Scientist: The target is a DUF4240 domain-containing protein from Actinomycetes: MMAADFWSVIGSNPVTSRADVEAAVEQVEQRLRMLDLPDLVEFQEQLDRNLDSLDLDSLASVQVELAEGLILEQTADHFLYARCACLLAGREEARAVLEESERFSNFVAPRLQSAEALLYLAGTEYKKRTGEPMM

The starting binder is a nanobody: QVQLVESGGGMVQPGGSLRLSCAASGFTFSKYAMSWVRRAPGKGPEWVSSILAGGGTTLYADSVKGRFTISRDNAKNTLYLQMNSLKPEDTALYYCAKGNRYTPLFFRDWGQGTQVTVSS

Modelled complex:
Amino acid sequence: MMAADFWSVIGSNPVTSRADVEAAVEQVEQRLRMLDLPDLVEFQEQLDRNLDSLDLDSLASVQVELAEGLILEQTADHFLYARCACLLAGREEARAVLEESERFSNFVAPRLQSAEALLYLAGTEYKKRTGEPMM
Amino acid sequence: QVQLVESGGGMVQPGGSLRLSCAASGFTFSKYAMSWVRRAPGKGPEWVSSILAGGGTTLYADSVKGRFTISRDNAKNTLYLQMNSLKPEDTALYYCAKGNRYTPLFFRDWGQGTQVTVSS
């Protein structure tokens, strides 16, 4: 009866380690397998909208702290993957980051960059079922 | 209005190479993930490759991995596909495709395509 919505597919996940990210991605992948094709397309469109809502200079400017005090700026790809990590944490954390941009520092660590997998899940599932790209 | 114009197709022998180009206009090219999609005779569309807006992340279909290289020049609003070690099964009309800003594998706008024919 209930149509899946974006945040019910994402869930609420720990996002502090590479293993956390991998587990969150696996959960999202499993939930996407349960959606019909129109809902897969809708998820992909909502993902794009949610990533765009986080495309803010205040978040892009958060610095990456590495070992031994090395500090780097986010590249465009790094920032995209950090936004993916933020979304995987769930609706409440994504909202909190918009209200308090300092919280975004929790998502910029290089160990969380595998969150980029979120970008590919719905399109990959769509292709598996239909043999064709999502359009 | 989005315009995507592919070029660089042609006829080649198996093992040959071609480089496809796609000139993009009517949108902020540097902010969009871009893709190549192909349509072989009598078949539906097949995703070939995608590249994220920043150019640092590329994806390939298994059938072309290791032979094709996608790239982009955001200053020139141009997408490229370098195709090496071409096979007869690569014969198709190749389209440049634009979808959403961040998420590859979703395609809303396409060009007219450029024909690649691989035959002995």

How does it sit?

Colleague: All structures and outcomes here are computed predictions, not measurements. With each chain numbered sequentially, the binder's CDR3 residues N100 to R108 lie across a largely helical target surface bearing acidic E45, D48, D52 and D55. CDR2 meets target D77, Y81 and Y120, while framework P45 and W110 rest against the target's tail. This design is the running best until a trial beats it, and only then are replacements carried forward.

Scientist: Would T103N likely compromise the binder's hold?

Colleague: Yes, the predicted hold is far worse. Binder T103 nestles against target Q44, L47 and L119, and with asparagine the binder cannot be placed reliably. Those leucines probably suit threonine's methyl group better than a polar amide.

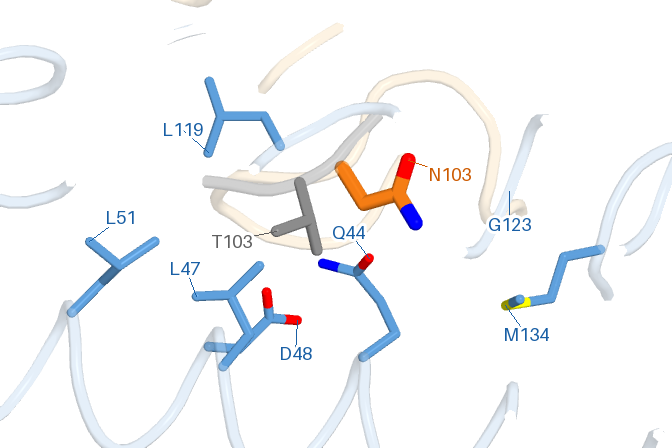
T103N near target Q44, L47 and L119, with the old side chain gray, the new one orange and target residues blue. The close-ups each come from a single predicted structure, whose polar contacts are dashed; the discussion ignores those that don't recur across predictions.

Scientist: Explain what R108D does to binding.

Colleague: It severely impairs predicted binding. Binder R108 forms a salt bridge with target E45, and the variant finds no convincing position. Aspartate would put like charges together, a plausible cause.

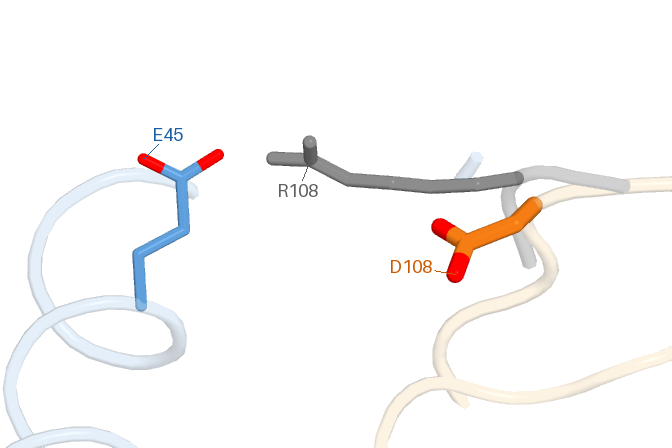
R108D beside target E45.

Scientist: How does L52V/G56Y change binding?

Colleague: It sharply erodes modelled binding, leaving the placement uncertain. In CDR2, L52 leans on target Y81, and the G56 backbone hydrogen-bonds to target D77. Valine may fall short or tyrosine may crowd the site, but this trial cannot separate them.

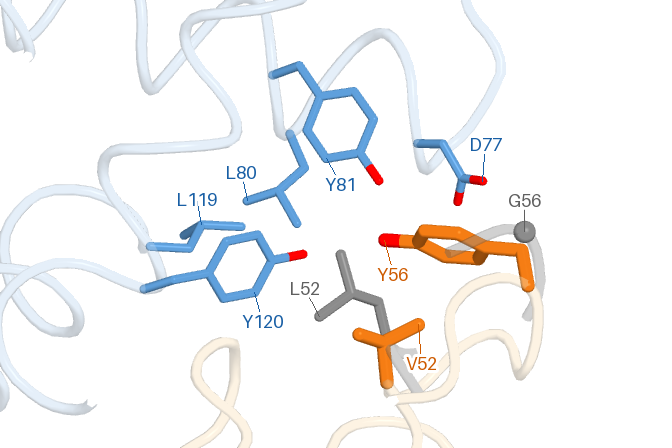
L52V/G56Y near target D77 and Y81.

Scientist: Frankly, is F107L bad news for binding?

Colleague: Yes, predicted binding suffers. Leucine keeps the contact with target P133 and the backbone bond to target M134. Elsewhere, binder R101 and Y102 lose backbone bonds to target D48 while other hydrogen bonds form, so the contacts give no clear explanation.

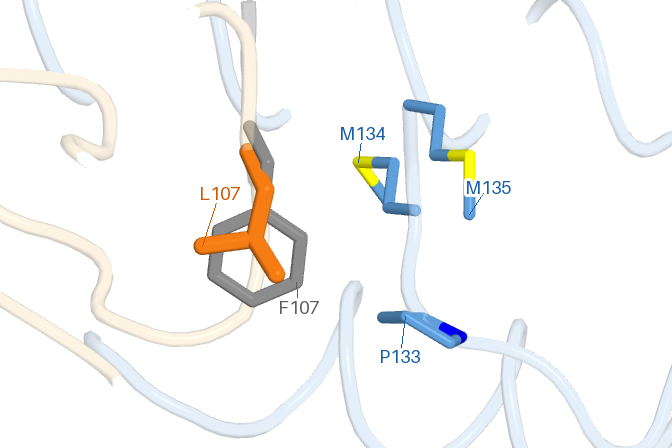
F107L beside target P133, M134 and M135.

Scientist: Does N100D/R108I undermine what the running best does well?

Colleague: Yes, badly, in the prediction, and no dependable complex emerges. Binder N100 lies against target D48, and binder R108 pairs with target E45. Both replacements make the loop more negative, which probably suits this acidic surface poorly.

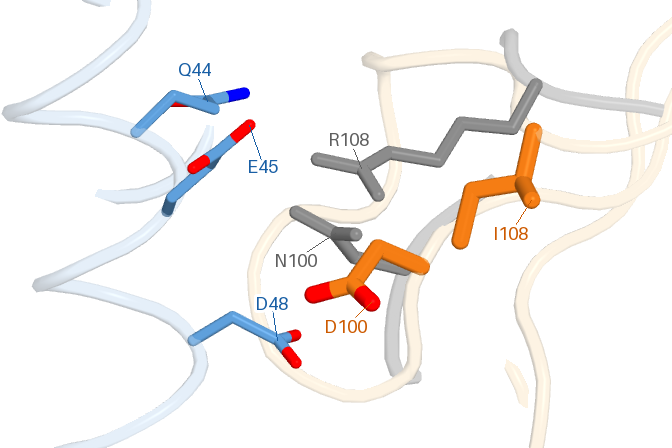
N100D/R108I laid onto the earlier design's pose, near target E45 and D48.

Scientist: Hypothetically, would L59W/T103H make binding worse or better?

Colleague: Far worse, as computed, with no settled placement. Binder L59, in CDR2, touches target Y120, and binder T103 fits against target L47 and L119. Either new ring could be too bulky.

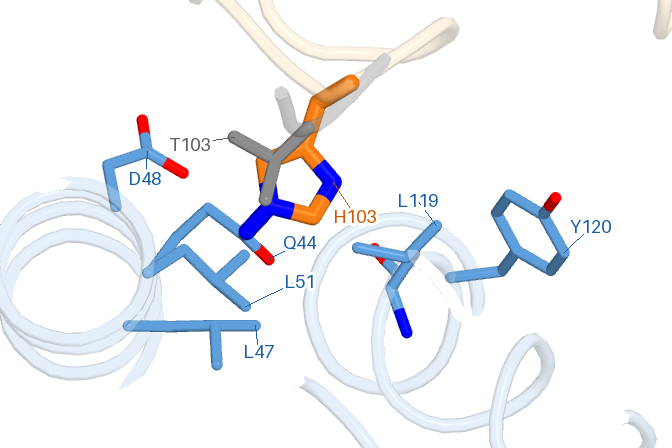
T103H near target Q44, L47 and L119.

Scientist: Would R101T/L105F likely compromise the hold?

Colleague: Yes, the expected hold is much weaker, and the new contacts are uncertain. Threonine cannot reproduce binder R101's salt bridges to target D52 and D55. Phenylalanine might also crowd the spot where binder L105 meets target Y120 and G123.

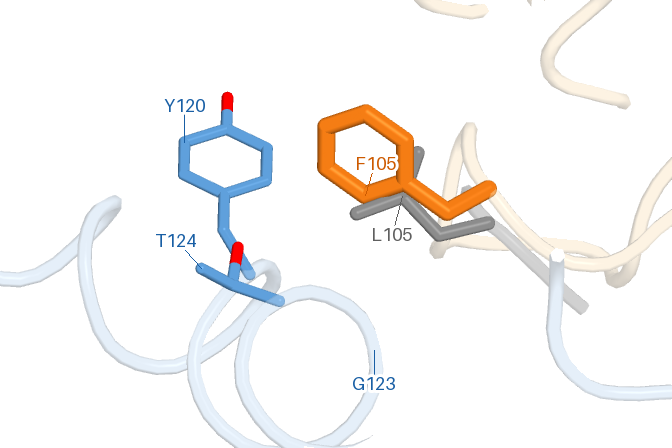
L105F near target Y120, G123 and T124.

Scientist: Explain what N100I/P104S does to binding.

Colleague: It heavily impairs computed binding, and the fit is unresolved. Isoleucine would put a greasy group where asparagine meets target D48. Serine removes a proline that contacts target Q44 and Y120 and may stiffen CDR3. Either could be responsible.

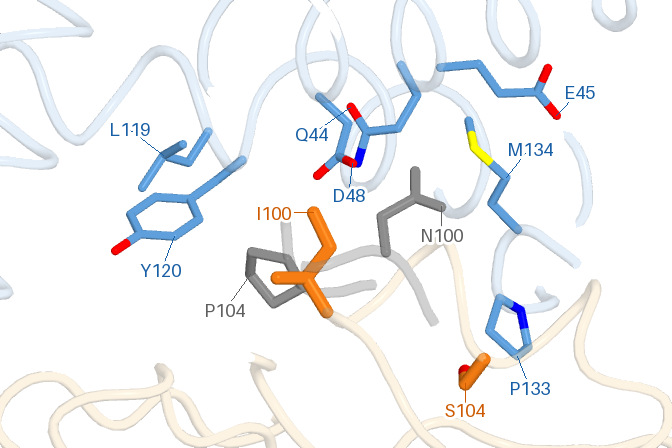
N100I/P104S laid onto the earlier design's pose, near target Q44, D48 and Y120.

Scientist: Briefly, how does R101S change binding?

Colleague: It greatly erodes predicted binding, with no trustworthy arrangement. Serine has neither the charge nor the reach of arginine. As the only replacement here, it suggests that the salt bridges to the target's D52 and D55 patch matter.

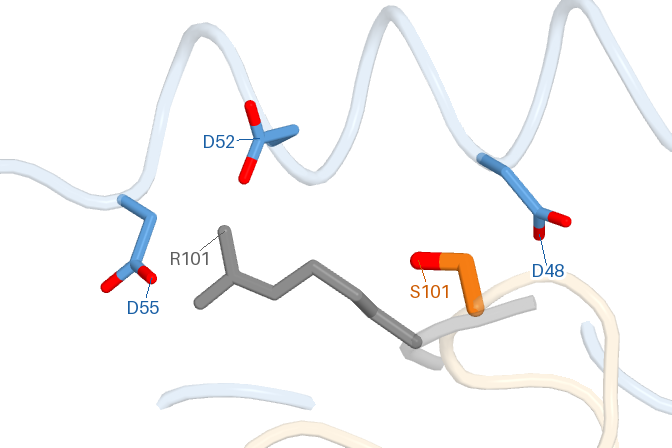
R101S near target D48, D52 and D55.

Scientist: Is R101N/F107Y bad news?

Colleague: Yes, modelled binding suffers greatly, and the binder's position is unclear. Asparagine is polar but uncharged, so it too gives up the salt bridges to target D52 and D55. Tyrosine adds a hydroxyl to the ring that rests on target P133. Losing the arginine could be enough, so the tyrosine's effect is unknown.

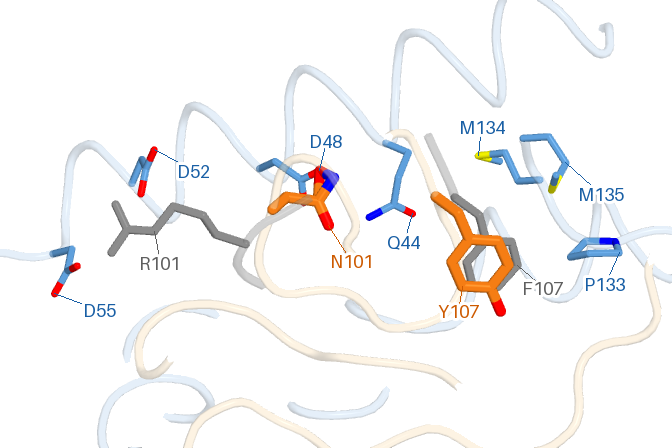
R101N/F107Y near target D52, D55, P133 and M134.

Scientist: Does L105M undermine what the running best does well?

Colleague: No, it keeps pace in the prediction. Binder L105 lies against target Y120 and G123. Methionine keeps G123, loses Y120 and gains a backbone bond to target M134. A flexible hydrophobic chain of similar size seems tolerated, but without a gain it is not carried forward.

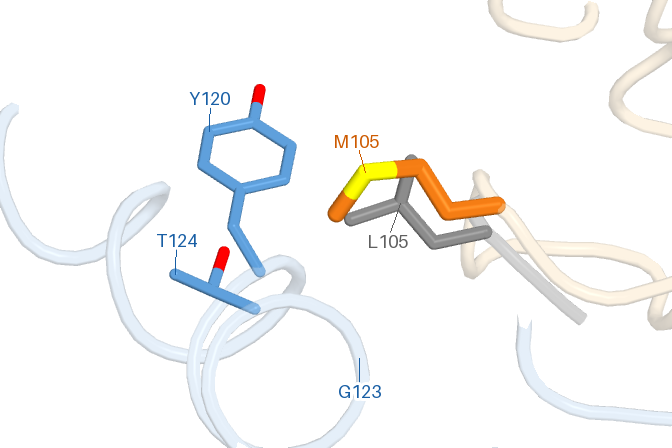
L105M near target Y120, G123 and T124.

Scientist: Would L59M make this binder worse or better?

Colleague: Far worse, by the prediction. Methionine still touches target Y120, as leucine does. Elsewhere, binder P45 loses contact with target P133, and binder R101 and Y102 lose their backbone bonds to target D48, while binder N100 gains a hydrogen bond to it. The binder may shift a little, though these changes hardly explain so large a drop.

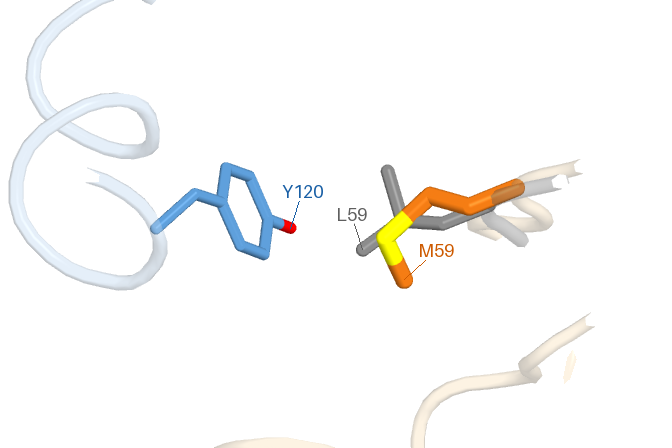
L59M beside target Y120.

Scientist: Would G56V/F107I likely compromise the hold?

Colleague: Unlikely; the predicted hold tightens, and this becomes the running best. Valine gives up glycine's backbone bond to target D77 and only grazes that residue. Isoleucine keeps the contact with target P133 and the backbone bond to target M134, and binder R101 loses its salt bridge to target D55. The contacts don't explain the gain, and neither replacement can be credited alone.

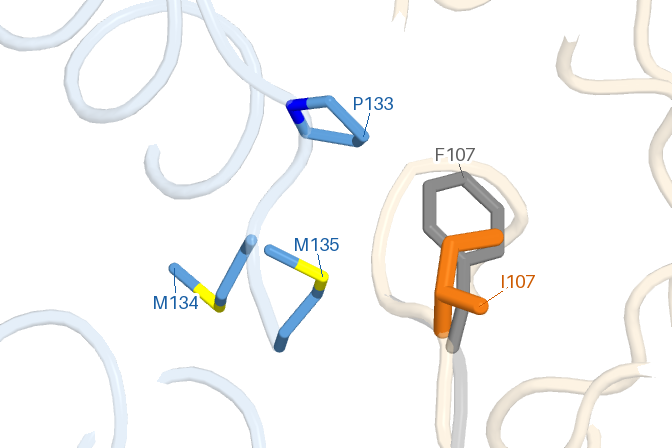
F107I beside target P133, M134 and M135.

Scientist: Explain what L105V/R108Q does to that design's binding.

Colleague: It severely impairs expected binding, and no reliable complex forms. Glutamine lacks the charge that pairs binder R108 with target E45. Valine is shorter than leucine and may not reach target Y120 and G123. Their shares are unknown, though every variant so far without a positive charge at binder position 108 fares badly.

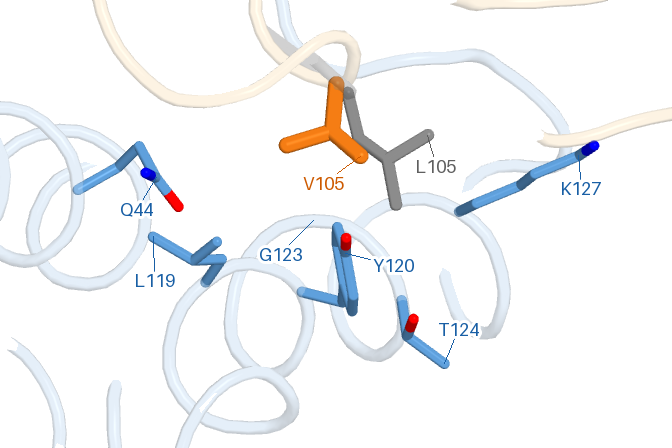
L105V near target Y120, G123 and T124.

Scientist: How does R108K change binding?

Colleague: It boosts predicted binding and joins G56V/F107I in the running best. Lysine preserves the salt bridge with target E45, which supports the idea that the charge is what this position needs. Over in CDR2, T57 gains a backbone hydrogen bond to target D77. Why lysine does better than arginine is not evident from its own contacts.

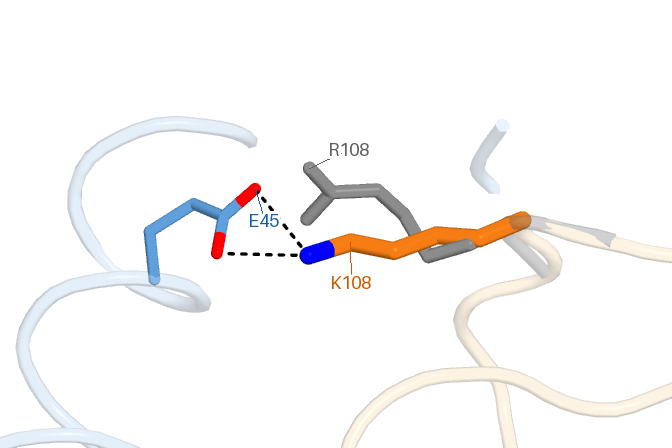
R108K beside target E45.

Scientist: Honestly, is V56G/Y102L bad news for binding?

Colleague: Yes, computed binding falls steeply, and the binder cannot be placed with confidence. Binder Y102 lies against target D48, L51, D52 and L80 and hydrogen-bonds to D52, and leucine has neither its broad ring nor its hydroxyl. Binder V56 only brushes target D77, and the starting design tolerates glycine there. Losing the tyrosine is thus the likelier cause, though the trial does not isolate it.

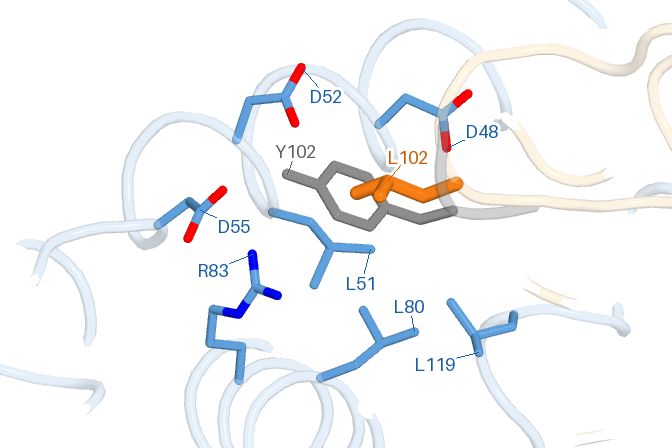
Y102L near target D48, L51, D52 and L80.

Scientist: Does G54S/F106L undermine what the running best does well?

Colleague: No, it is predicted to build on it, and both replacements stay. In CDR2, G54 scarcely reaches target D77, whereas serine hydrogen-bonds to it. In CDR3, leucine loses phenylalanine's contact with target V41 but keeps Q44, E45, M134 and M135. Binder N100 and T103 gain hydrogen bonds to target E45 and D48 respectively, while binder L105 loses a backbone bond to target M134. The added bonds to acidic side chains may help, but the two replacements cannot be separated.

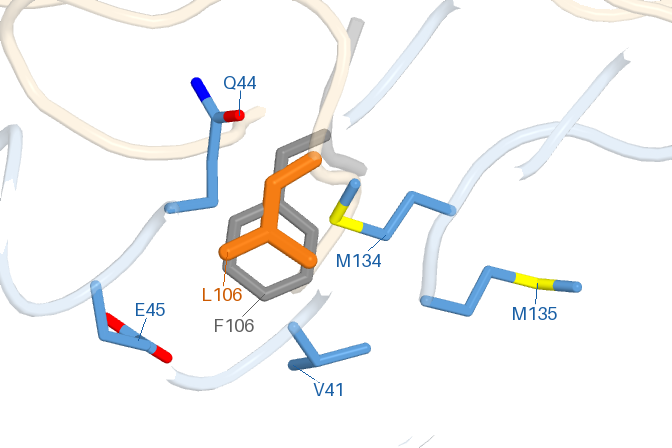
F106L near target V41, Q44, E45, M134 and M135.

Scientist: Which design is best overall?

Colleague: The one carrying G54S/G56V/F106L/F107I/R108K. It is predicted to bind far better than the start, with a confidently modelled interface. Its sequence is: QVQLVESGGGMVQPGGSLRLSCAASGFTFSKYAMSWVRRAPGKGPEWVSSILASGVTTLYADSVKGRFTISRDNAKNTLYLQMNSLKPEDTALYYCAKGNRYTPLLIKDWGQGTQVTVSS

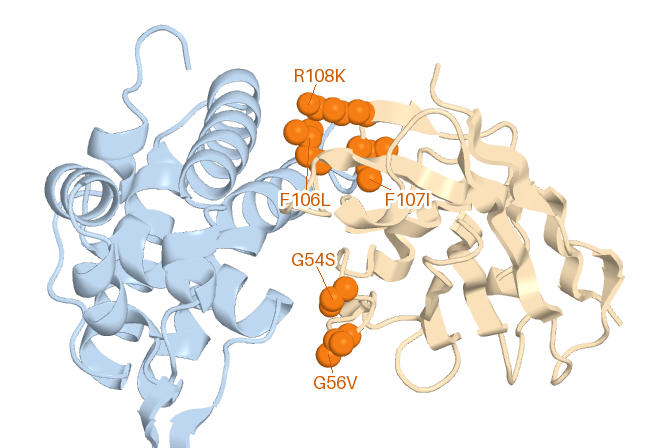
The whole final complex, with the target pale blue, the binder pale orange and the side chains that differ from the start as orange spheres.

Scientist: What does this target want from a binder?

Colleague: The predictions favor a CDR3 that meets the acidic surface with positive charge: arginine at 101 for target D52 and D55, and lysine, ahead of arginine, at 108 for target E45. Between them, they favor keeping binder Y102 against target L51 and L80, and the small T103 against target L47 and L119. Binder N100 and P104 also stay, though neither is tested alone.

Medium-sized hydrophobic side chains suit the rest of the loop: leucine or methionine at 105, and in the best design L106 and I107 along the target's tail. In CDR2, that design offers S54 and T57 as hydrogen-bond partners for target D77, has valine at 56, and rests L52 and L59 on target Y81 and Y120.

The predictions disfavor removing or reversing either positive charge, or putting asparagine at 103. Pairs of replacements that introduce a bulky ring at 56, 59, 103 or 105 also fare badly, though the blame there is unassigned. Even mild swaps need care, since L59M and F107L keep their own contacts and still lower predicted binding.